Student: The target is a parallel beta helix pectate lyase-like protein from Collimonas sp. PA-H2, possibly one domain of it: MTIHAGWRGVVMGGGGNVLRDSTIDVDGHTAVYMYGPGSIIENNTIIIHRNGDAKPFDAAIKLRDAHGAVVRNNRIIYKGGWLGKAPAAVNLLDSTDVLIEGNTVENFDKLVRINGDSKYAEKDNSLK

The starting nanobody, numbered sequentially along its chain, is: EVQLVESGGGLVQAGGSLRLSCVASGITSKIEVMAWYRQPPGNERDWVATIEDKHAEYADSVKGRFTVSRDNAKNTLYLQMNSLEPEDTATYYCWDFFRNIWGQGTLVTVSS

Backbone model:
Amino acid sequence: MTIHAGWRGVVMGGGGNVLRDSTIDVDGHTAVYMYGPGSIIENNTIIIHRNGDAKPFDAAIKLRDAHGAVVRNNRIIYKGGWLGKAPAAVNLLDSTDVLIEGNTVENFDKLVRINGDSKYAEKDNSLK
Amino acid sequence: EVQLVESGGGLVQAGGSLRLSCVASGITSKIEVMAWYRQPPGNERDWVATIEDKHAEYADSVKGRFTVSRDNAKNTLYLQMNSLEPEDTATYYCWDFFRNIWGQGTLVTVSS
């Protein structure tokens, strides 16, 4: 599935949400916002077109209360210019037992930023 | 359509306090992330504070002096500003992160 959205892409709550095999292309700093446990974000292409000036709360994927979430095998691309700071690729707020693996992350400031009581494991991700 | 309206600005002496409000109307779904920005006279709009659920983050220049909060029952975002300095003089705007919607602003003038 391909989503060409303006400012924002996908917002999902209630837990158990699955986003897979999709292309999500947005003009804002956040393409995916999910809250609730057990979410799966896998095998997507996520593109952030917003130019520069990211703030600490910005991320391509934002997860809140997302216990047991899995973020894997995504290609996450920041296409903003060099004017200002790039965001993190993934931001976790109050999310534990999160697994972040096999993602290819391009031009972001960092792979993961954590807020609140968040814990994650990472494996086989590339940041370039 | 969602509209944001700020209030509570005014003239205050240095060291004083003000509380700004931002009331959201026309809401059909929850506003997940809200922020305050300010635009000093003749300058660009600067980030001040952001709130997501209960988690707040602040620009370094206001840390310890400003507090952002929200009342979801009233769809209202607040900014408590203490220990105000002349450099805090600006038009203050609230912002809906996901909708990219701004209020019209409220002017705060801090005299020395």

Tutor: Every structure and every verdict on binding here comes from computation, not experiment.

Student: What does N100Q do in the binder's CDR3?

Tutor: It comes out far behind the starting design in the prediction. Asn100 rests against the target's Trp7, whereas with glutamine the binder has no reliable placement. The amide is merely one carbon farther out, which suggests a tight constraint on length or loop shape, though the contacts do not show which.

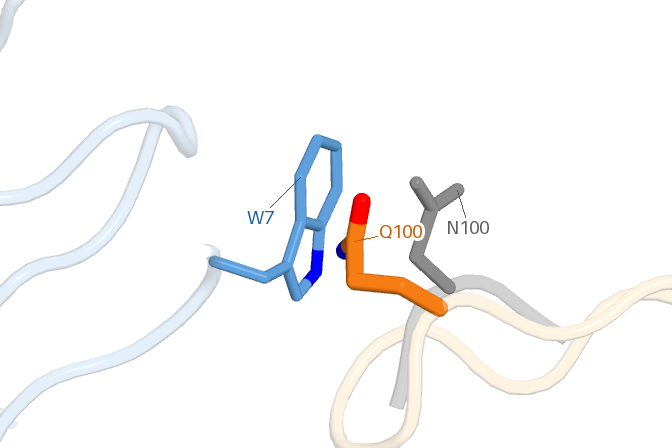
N100Q near target Trp7, overlaid on the earlier pose, with the old side chain gray, the new one orange and target residues blue. Each close-up shows one of several predicted models, with close polar atoms joined by dashes; only those that persist from model to model count as bonds in the text.

Student: How about E32L in CDR1 with R99L in CDR3?

Tutor: The predicted effect is positive. Binder Glu32 forms a salt bridge with target Arg64; Leu32 gives that up and lies against the target's Tyr33 and Tyr35. Binder Arg99 has no consistent partner, while Leu99 touches target Arg8. The binder's Glu57 also gains a hydrogen bond to the backbone of target Phe57.

Leucine suits aromatic faces, and removing a positive charge near Arg8 may help too, but the two contributions cannot be separated. This design becomes the incumbent, the best so far and the base for further mutations.

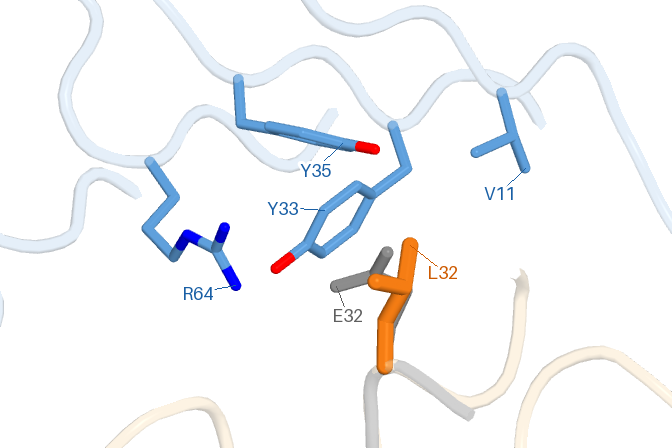
E32L with target Val11, Tyr33, Tyr35 and Arg64.

Student: And E52D in CDR2 together with F97N in CDR3?

Tutor: That design is inferior by the score, and it docks differently. In the incumbent, binder Glu52 forms a salt bridge with target Lys62, hydrogen-bonds to Tyr33, and leans on Tyr33 and Leu93. The shorter Asp52 instead meets the target's Phe57 and hydrogen-bonds to Asn115.

Binder Phe97 contacts target Thr30, Phe57 and Lys62, with a backbone hydrogen bond to Trp7, while Asn97 engages only Lys62. Its new hydrogen bonds there apparently do not make up for the lost ring and salt bridge.

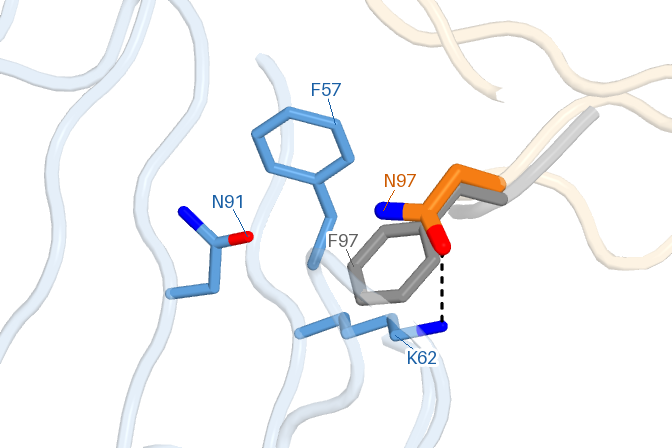
F97N with target Phe57, Lys62 and Asn91, the old binder overlaid on the new pose.

Student: What happens with L32P and, in CDR3, W95Y?

Tutor: They are predicted to be severely damaging, and no dependable complex emerges. The incumbent uses Leu32 against the target's Tyr33 and Tyr35, and Trp95 against its Trp7 and Phe57. Proline restricts the backbone and tyrosine offers a smaller ring system, so either could be responsible.

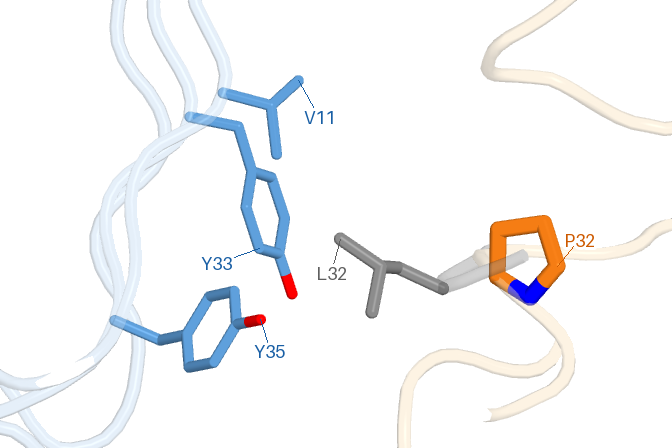
L32P overlaid on the earlier pose, with target Val11, Tyr33 and Tyr35.

Student: What about E52L alone?

Tutor: The calculation strongly disfavors it, leaving the binder's position uncertain. Leucine could in principle touch target Leu93, but it can neither pair with Lys62 nor accept a hydrogen bond from the hydroxyl of Tyr33. I infer that the binder's Glu52 matters for its carboxylate as well as its bulk.

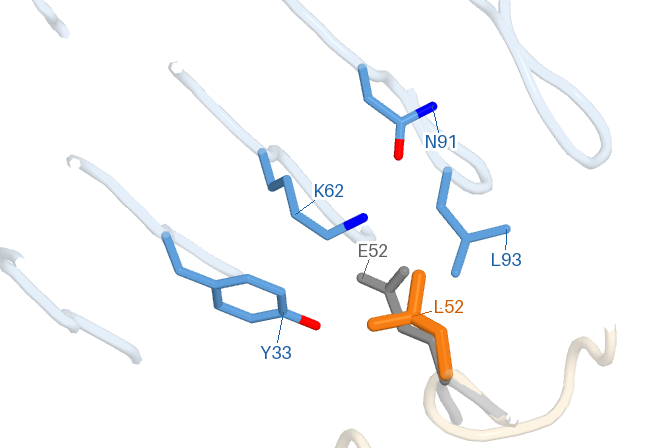
E52L overlaid on the earlier pose, with target Tyr33, Lys62, Asn91 and Leu93.

Student: Suppose L32E is combined with W95F.

Tutor: The pair falls well behind in the prediction, without a trustworthy binding mode. Glu32 is the starting residue and is compatible with docking in that design, so suspicion falls on shrinking binder Trp95 beside target Trp7 and Phe57. Still, the leucine that meets the target's tyrosines goes too, so the blame is not isolated.

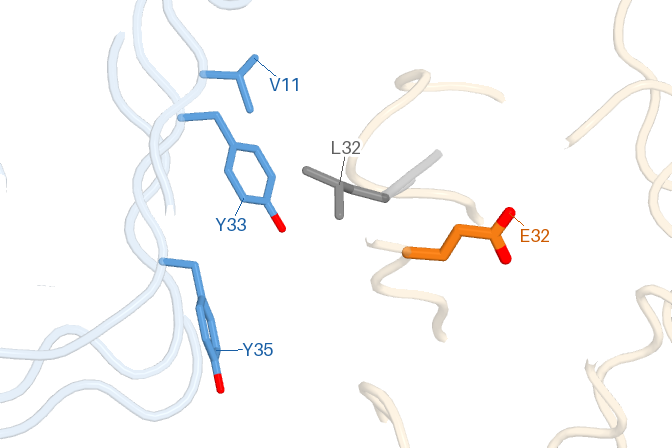
L32E with target Val11, Tyr33 and Tyr35.

Student: How do E52Q and H55Y fare, both in CDR2?

Tutor: Their predicted effect is strongly negative, and the docking is unresolved. Glutamine keeps the length of binder Glu52 and can hydrogen-bond, but it has no charge to offer target Lys62. Tyrosine also puts a larger ring where binder His55 sits against target Leu93 and Asn115. Lost charge is a plausible cause, although crowding could contribute.

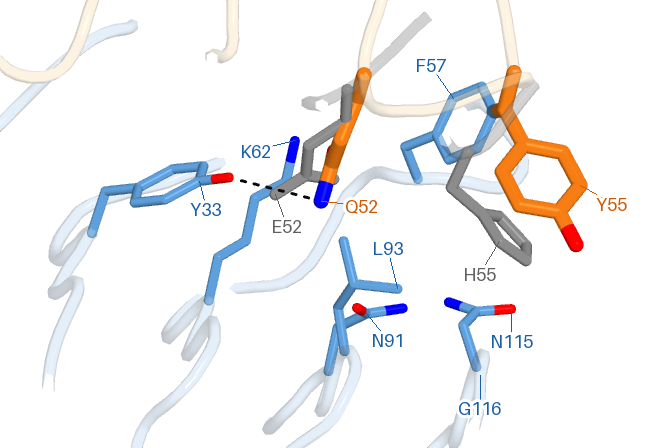
E52Q and H55Y with target Tyr33, Phe57, Lys62, Asn91, Leu93, Asn115 and Gly116.

Student: What does E52W give?

Tutor: A design far inferior by the score, with no settled pose. A bulky, neutral indole replaces the carboxylate that serves the target's Lys62 and Tyr33. Extra surface seems to be no substitute for those polar bonds, and the ring may not fit.

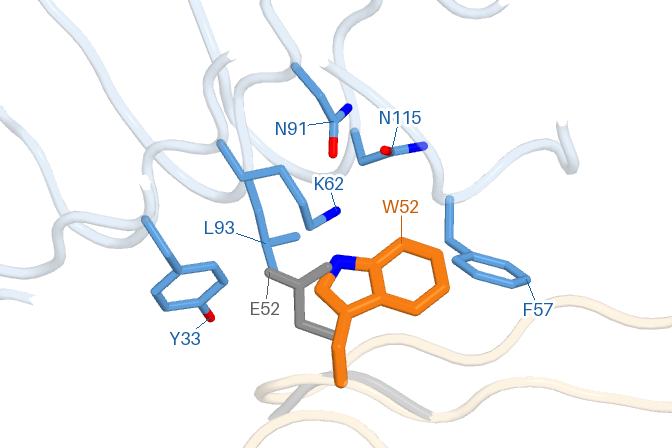
E52W overlaid on the earlier pose, with target Tyr33, Phe57, Lys62, Asn91, Leu93 and Asn115.

Student: And F97W?

Tutor: It is predicted to be advantageous. Binder Trp97 keeps the backbone hydrogen bond to target Trp7 and the contact with Thr30. It trades the phenylalanine's contacts with Phe57 and Lys62 for ones with Trp7, Arg8, Val11 and Tyr33. Next door, binder Phe98 gains a backbone hydrogen bond to target Arg8 but leaves Tyr33, and binder Glu57 loses its bond to the target backbone.

This is a lone mutation, so it earns the credit, probably because the broader ring fills this part of the surface better. Trp97 joins the incumbent.

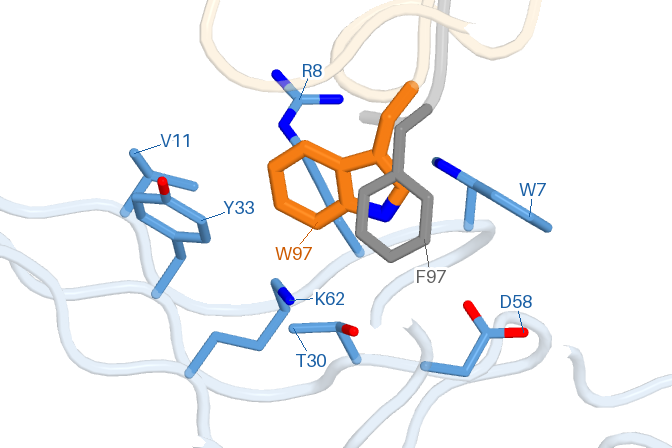
F97W with target Trp7, Arg8, Val11, Thr30, Tyr33, Asp58 and Lys62.

Student: What comes of L32F and W95T with E57Q in CDR2?

Tutor: The calculation disfavors them by a wide margin. Binder Phe32 only grazes target Arg64, leaving the two tyrosines. Binder Gln57 lies against target Pro56 and Phe57, in place of glutamate's salt bridge to Arg113. The small Thr95 holds no lasting contact where tryptophan meets target Trp7 and Phe57, and binder Trp97 loses its backbone bond to Trp7. With so much lost together, no one mutation can be singled out.

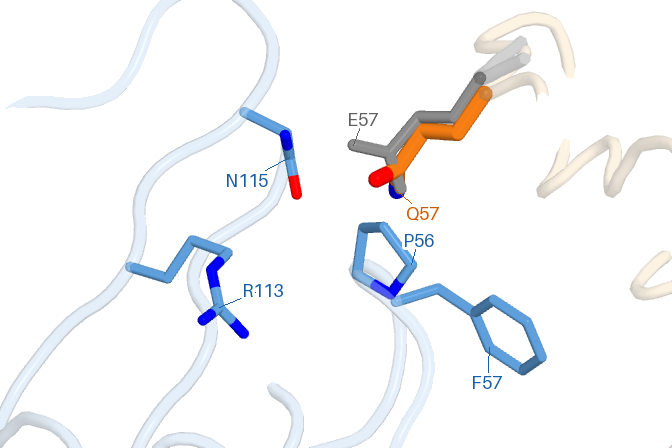
E57Q with target Pro56, Phe57, Arg113 and Asn115.

Student: Consider V33A in CDR1, T50F in CDR2 and F98L in CDR3.

Tutor: That design comes out ahead in the prediction. Binder Val33 only brushes target Tyr33 and Lys62, and alanine has no regular contact. Binder Phe50 meets target Phe57 as threonine does, but now ring against ring. Binder Leu98 stays against target Arg8, without phenylalanine's backbone bond to it or contact with Val11.

Meanwhile, binder Trp97 picks up a backbone bond to Arg8 and contacts with Phe57 and Lys62, giving up its packing against Trp7 and Val11. The smaller neighbors may let it settle differently, or Phe50 may supply the gain. All three mutations carry forward.

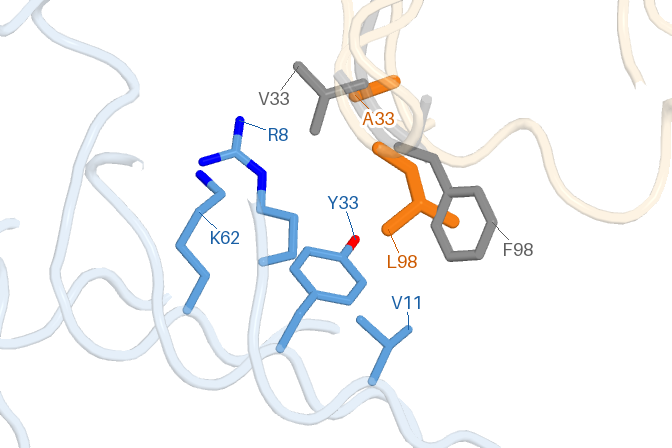
F98L and V33A with target Arg8, Val11, Tyr33 and Lys62.

Student: How does F50M with L98R compare?

Tutor: The predicted effect is negative. Binder Met50 still reaches target Phe57, though without an aromatic ring. Binder Arg98 touches target Val11 instead of Arg8, perhaps kept away by their shared positive charge. The binder's Lys30 now meets target Tyr35 but also approaches the like-charged Arg64. Either the lost ring or the charge repulsion could account for the decline.

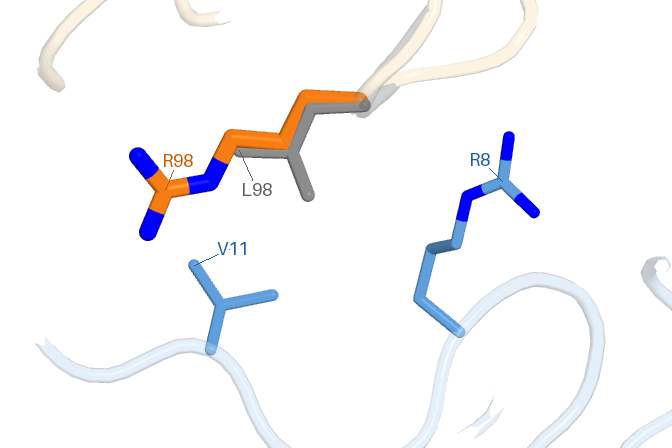
L98R with target Arg8 and Val11.

Student: What if F50T, E52D and H55Y are made together?

Tutor: The result is markedly inferior by the score, despite some attractive contacts. Binder Asp52 retains the bonds to target Tyr33 and Lys62 and adds a salt bridge to Arg64, exchanging Leu93 for Phe57. Binder Tyr55 leaves target Asn115, contacts Leu93, Asp94 and Gly116, and hydrogen-bonds to Asp94.

However, although Thr50 still touches target Phe57, the binder's Trp47 and Trp95 both lose it. Binder Trp97 also loses its backbone bond to Arg8, and binder Lys30 nears Arg64. My reading is that the new polar bonds cannot repay the loosened aromatic cluster, whichever mutation causes that.

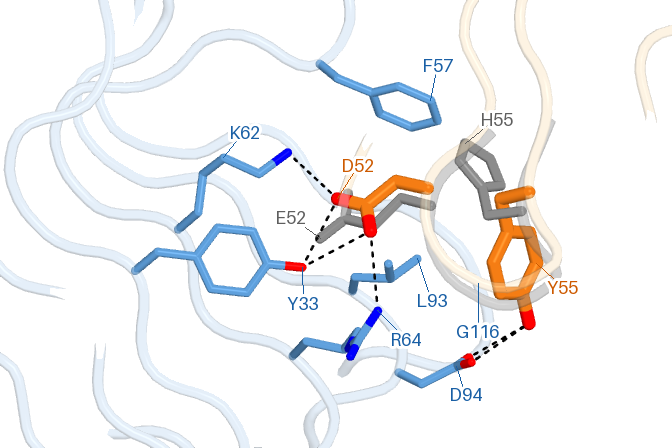
E52D and H55Y with target Tyr33, Phe57, Lys62, Arg64, Leu93, Asp94 and Gly116.

Student: What does E52L do on the present incumbent?

Tutor: Here too it is predicted to be highly damaging, and no convincing pose is found. The mutations adopted since the earlier attempt apparently cannot cover for losing the binder's carboxylate beside target Lys62 and Tyr33.

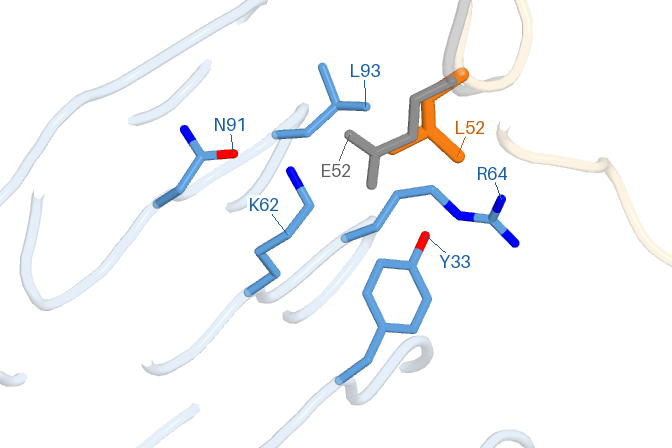
E52L overlaid on the earlier pose, with target Tyr33, Lys62, Arg64, Asn91 and Leu93.

Student: And L32Y paired with E52F?

Tutor: They come out a long way behind in the prediction, with the placement in doubt. Phenylalanine removes the polar bonds of binder Glu52, which could be enough, judging by leucine and tryptophan there. We therefore learn little about whether binder Tyr32 could replace leucine against the target's Tyr33 and Tyr35.

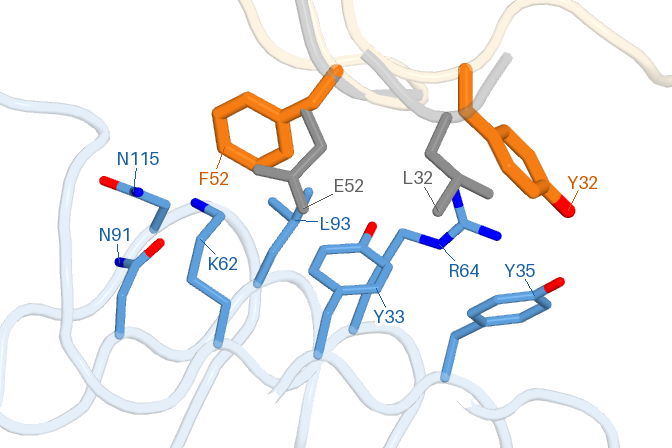
E52F and L32Y overlaid on the earlier pose, with target Tyr33, Tyr35, Lys62, Arg64, Asn91, Leu93 and Asn115.

Student: How about E52V, D53Y and N100T?

Tutor: The combination is heavily disfavored by the calculation and yields no credible docking. Binder Asp53, in CDR2, lies against target Arg64 but near the acidic Asp65 and Asp94, so a neutral residue might ease repulsion. Any such benefit is hidden, because the design also removes the Glu52 carboxylate and changes Asn100 beside target Trp7. Both binder positions are sensitive when mutated alone.

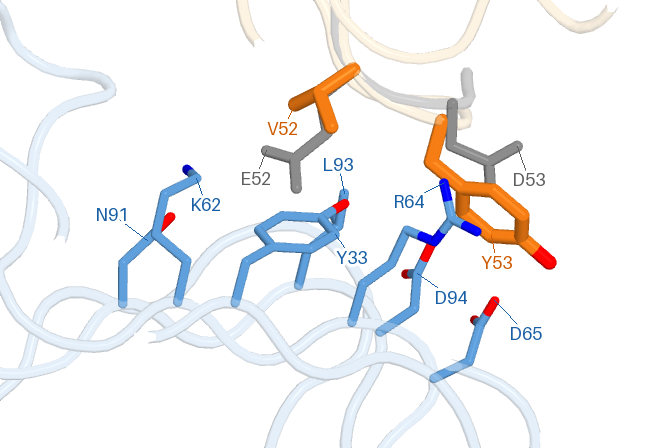
E52V and D53Y overlaid on the earlier pose, with target Tyr33, Lys62, Arg64, Asp65, Asn91, Leu93 and Asp94.

Student: What is the effect of L32T with D53G?

Tutor: It is negative in the prediction. Binder Thr32 leaves the target's tyrosines, and both it and Gly53 merely skim Arg64. Binder Ile31 moves against target Tyr33, and Leu98 shifts from Arg8 to Val11. Glycine removes the like-charge pairing with target Asp65 and Asp94, but the lost packing or added loop flexibility may outweigh that relief.

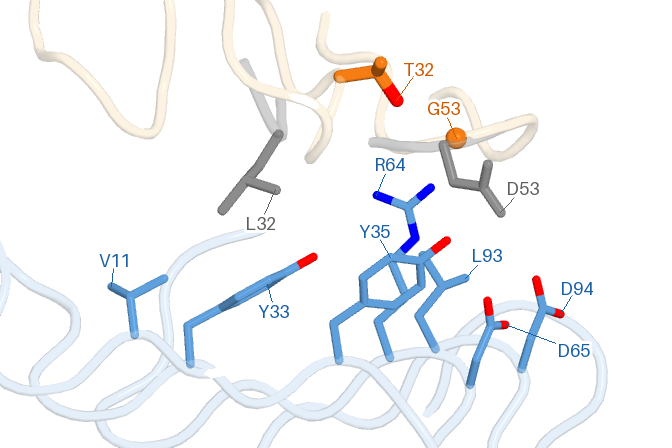
D53G and L32T with target Val11, Tyr33, Tyr35, Arg64, Asp65, Leu93 and Asp94.

Student: Which design is best overall?

Tutor: The one carrying E32L, V33A, T50F, F97W, F98L and R99L. It is far superior to the start by the score, and its interface is modelled with confidence.

Its sequence is: EVQLVESGGGLVQAGGSLRLSCVASGITSKILAMAWYRQPPGNERDWVAFIEDKHAEYADSVKGRFTVSRDNAKNTLYLQMNSLEPEDTATYYCWDWLLNIWGQGTLVTVSS

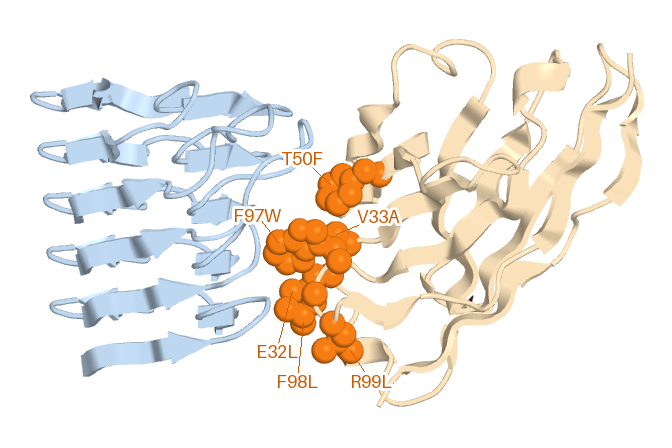
The whole final complex, with the target pale blue, the binder pale orange and side chains that differ from the start as orange spheres.

Student: So what does this target want from a binder?

Tutor: The predictions favor glutamate at binder position 52, pairing with target Lys62 and hydrogen-bonding to Tyr33. They also favor aromatic rings around target Phe57, from framework Trp47, Phe50, Trp95 and Trp97. Trp97 has the most direct support among these, and it also makes backbone bonds to target Trp7 and Arg8. Binder Asn100 is best kept beside Trp7.

With less certainty, since they change only in combinations, they favor Leu32 against the target's Tyr33 and Tyr35, Leu98 against Arg8, His55 against Leu93 and Asn115, and Glu57 opposite Arg113.

They argue against hydrophobic replacements for binder Glu52 and against lengthening Asn100. More tentatively, they warn against shrinking Trp95, placing positive charge near target Arg8, and trading aromatic packing for extra hydrogen bonds.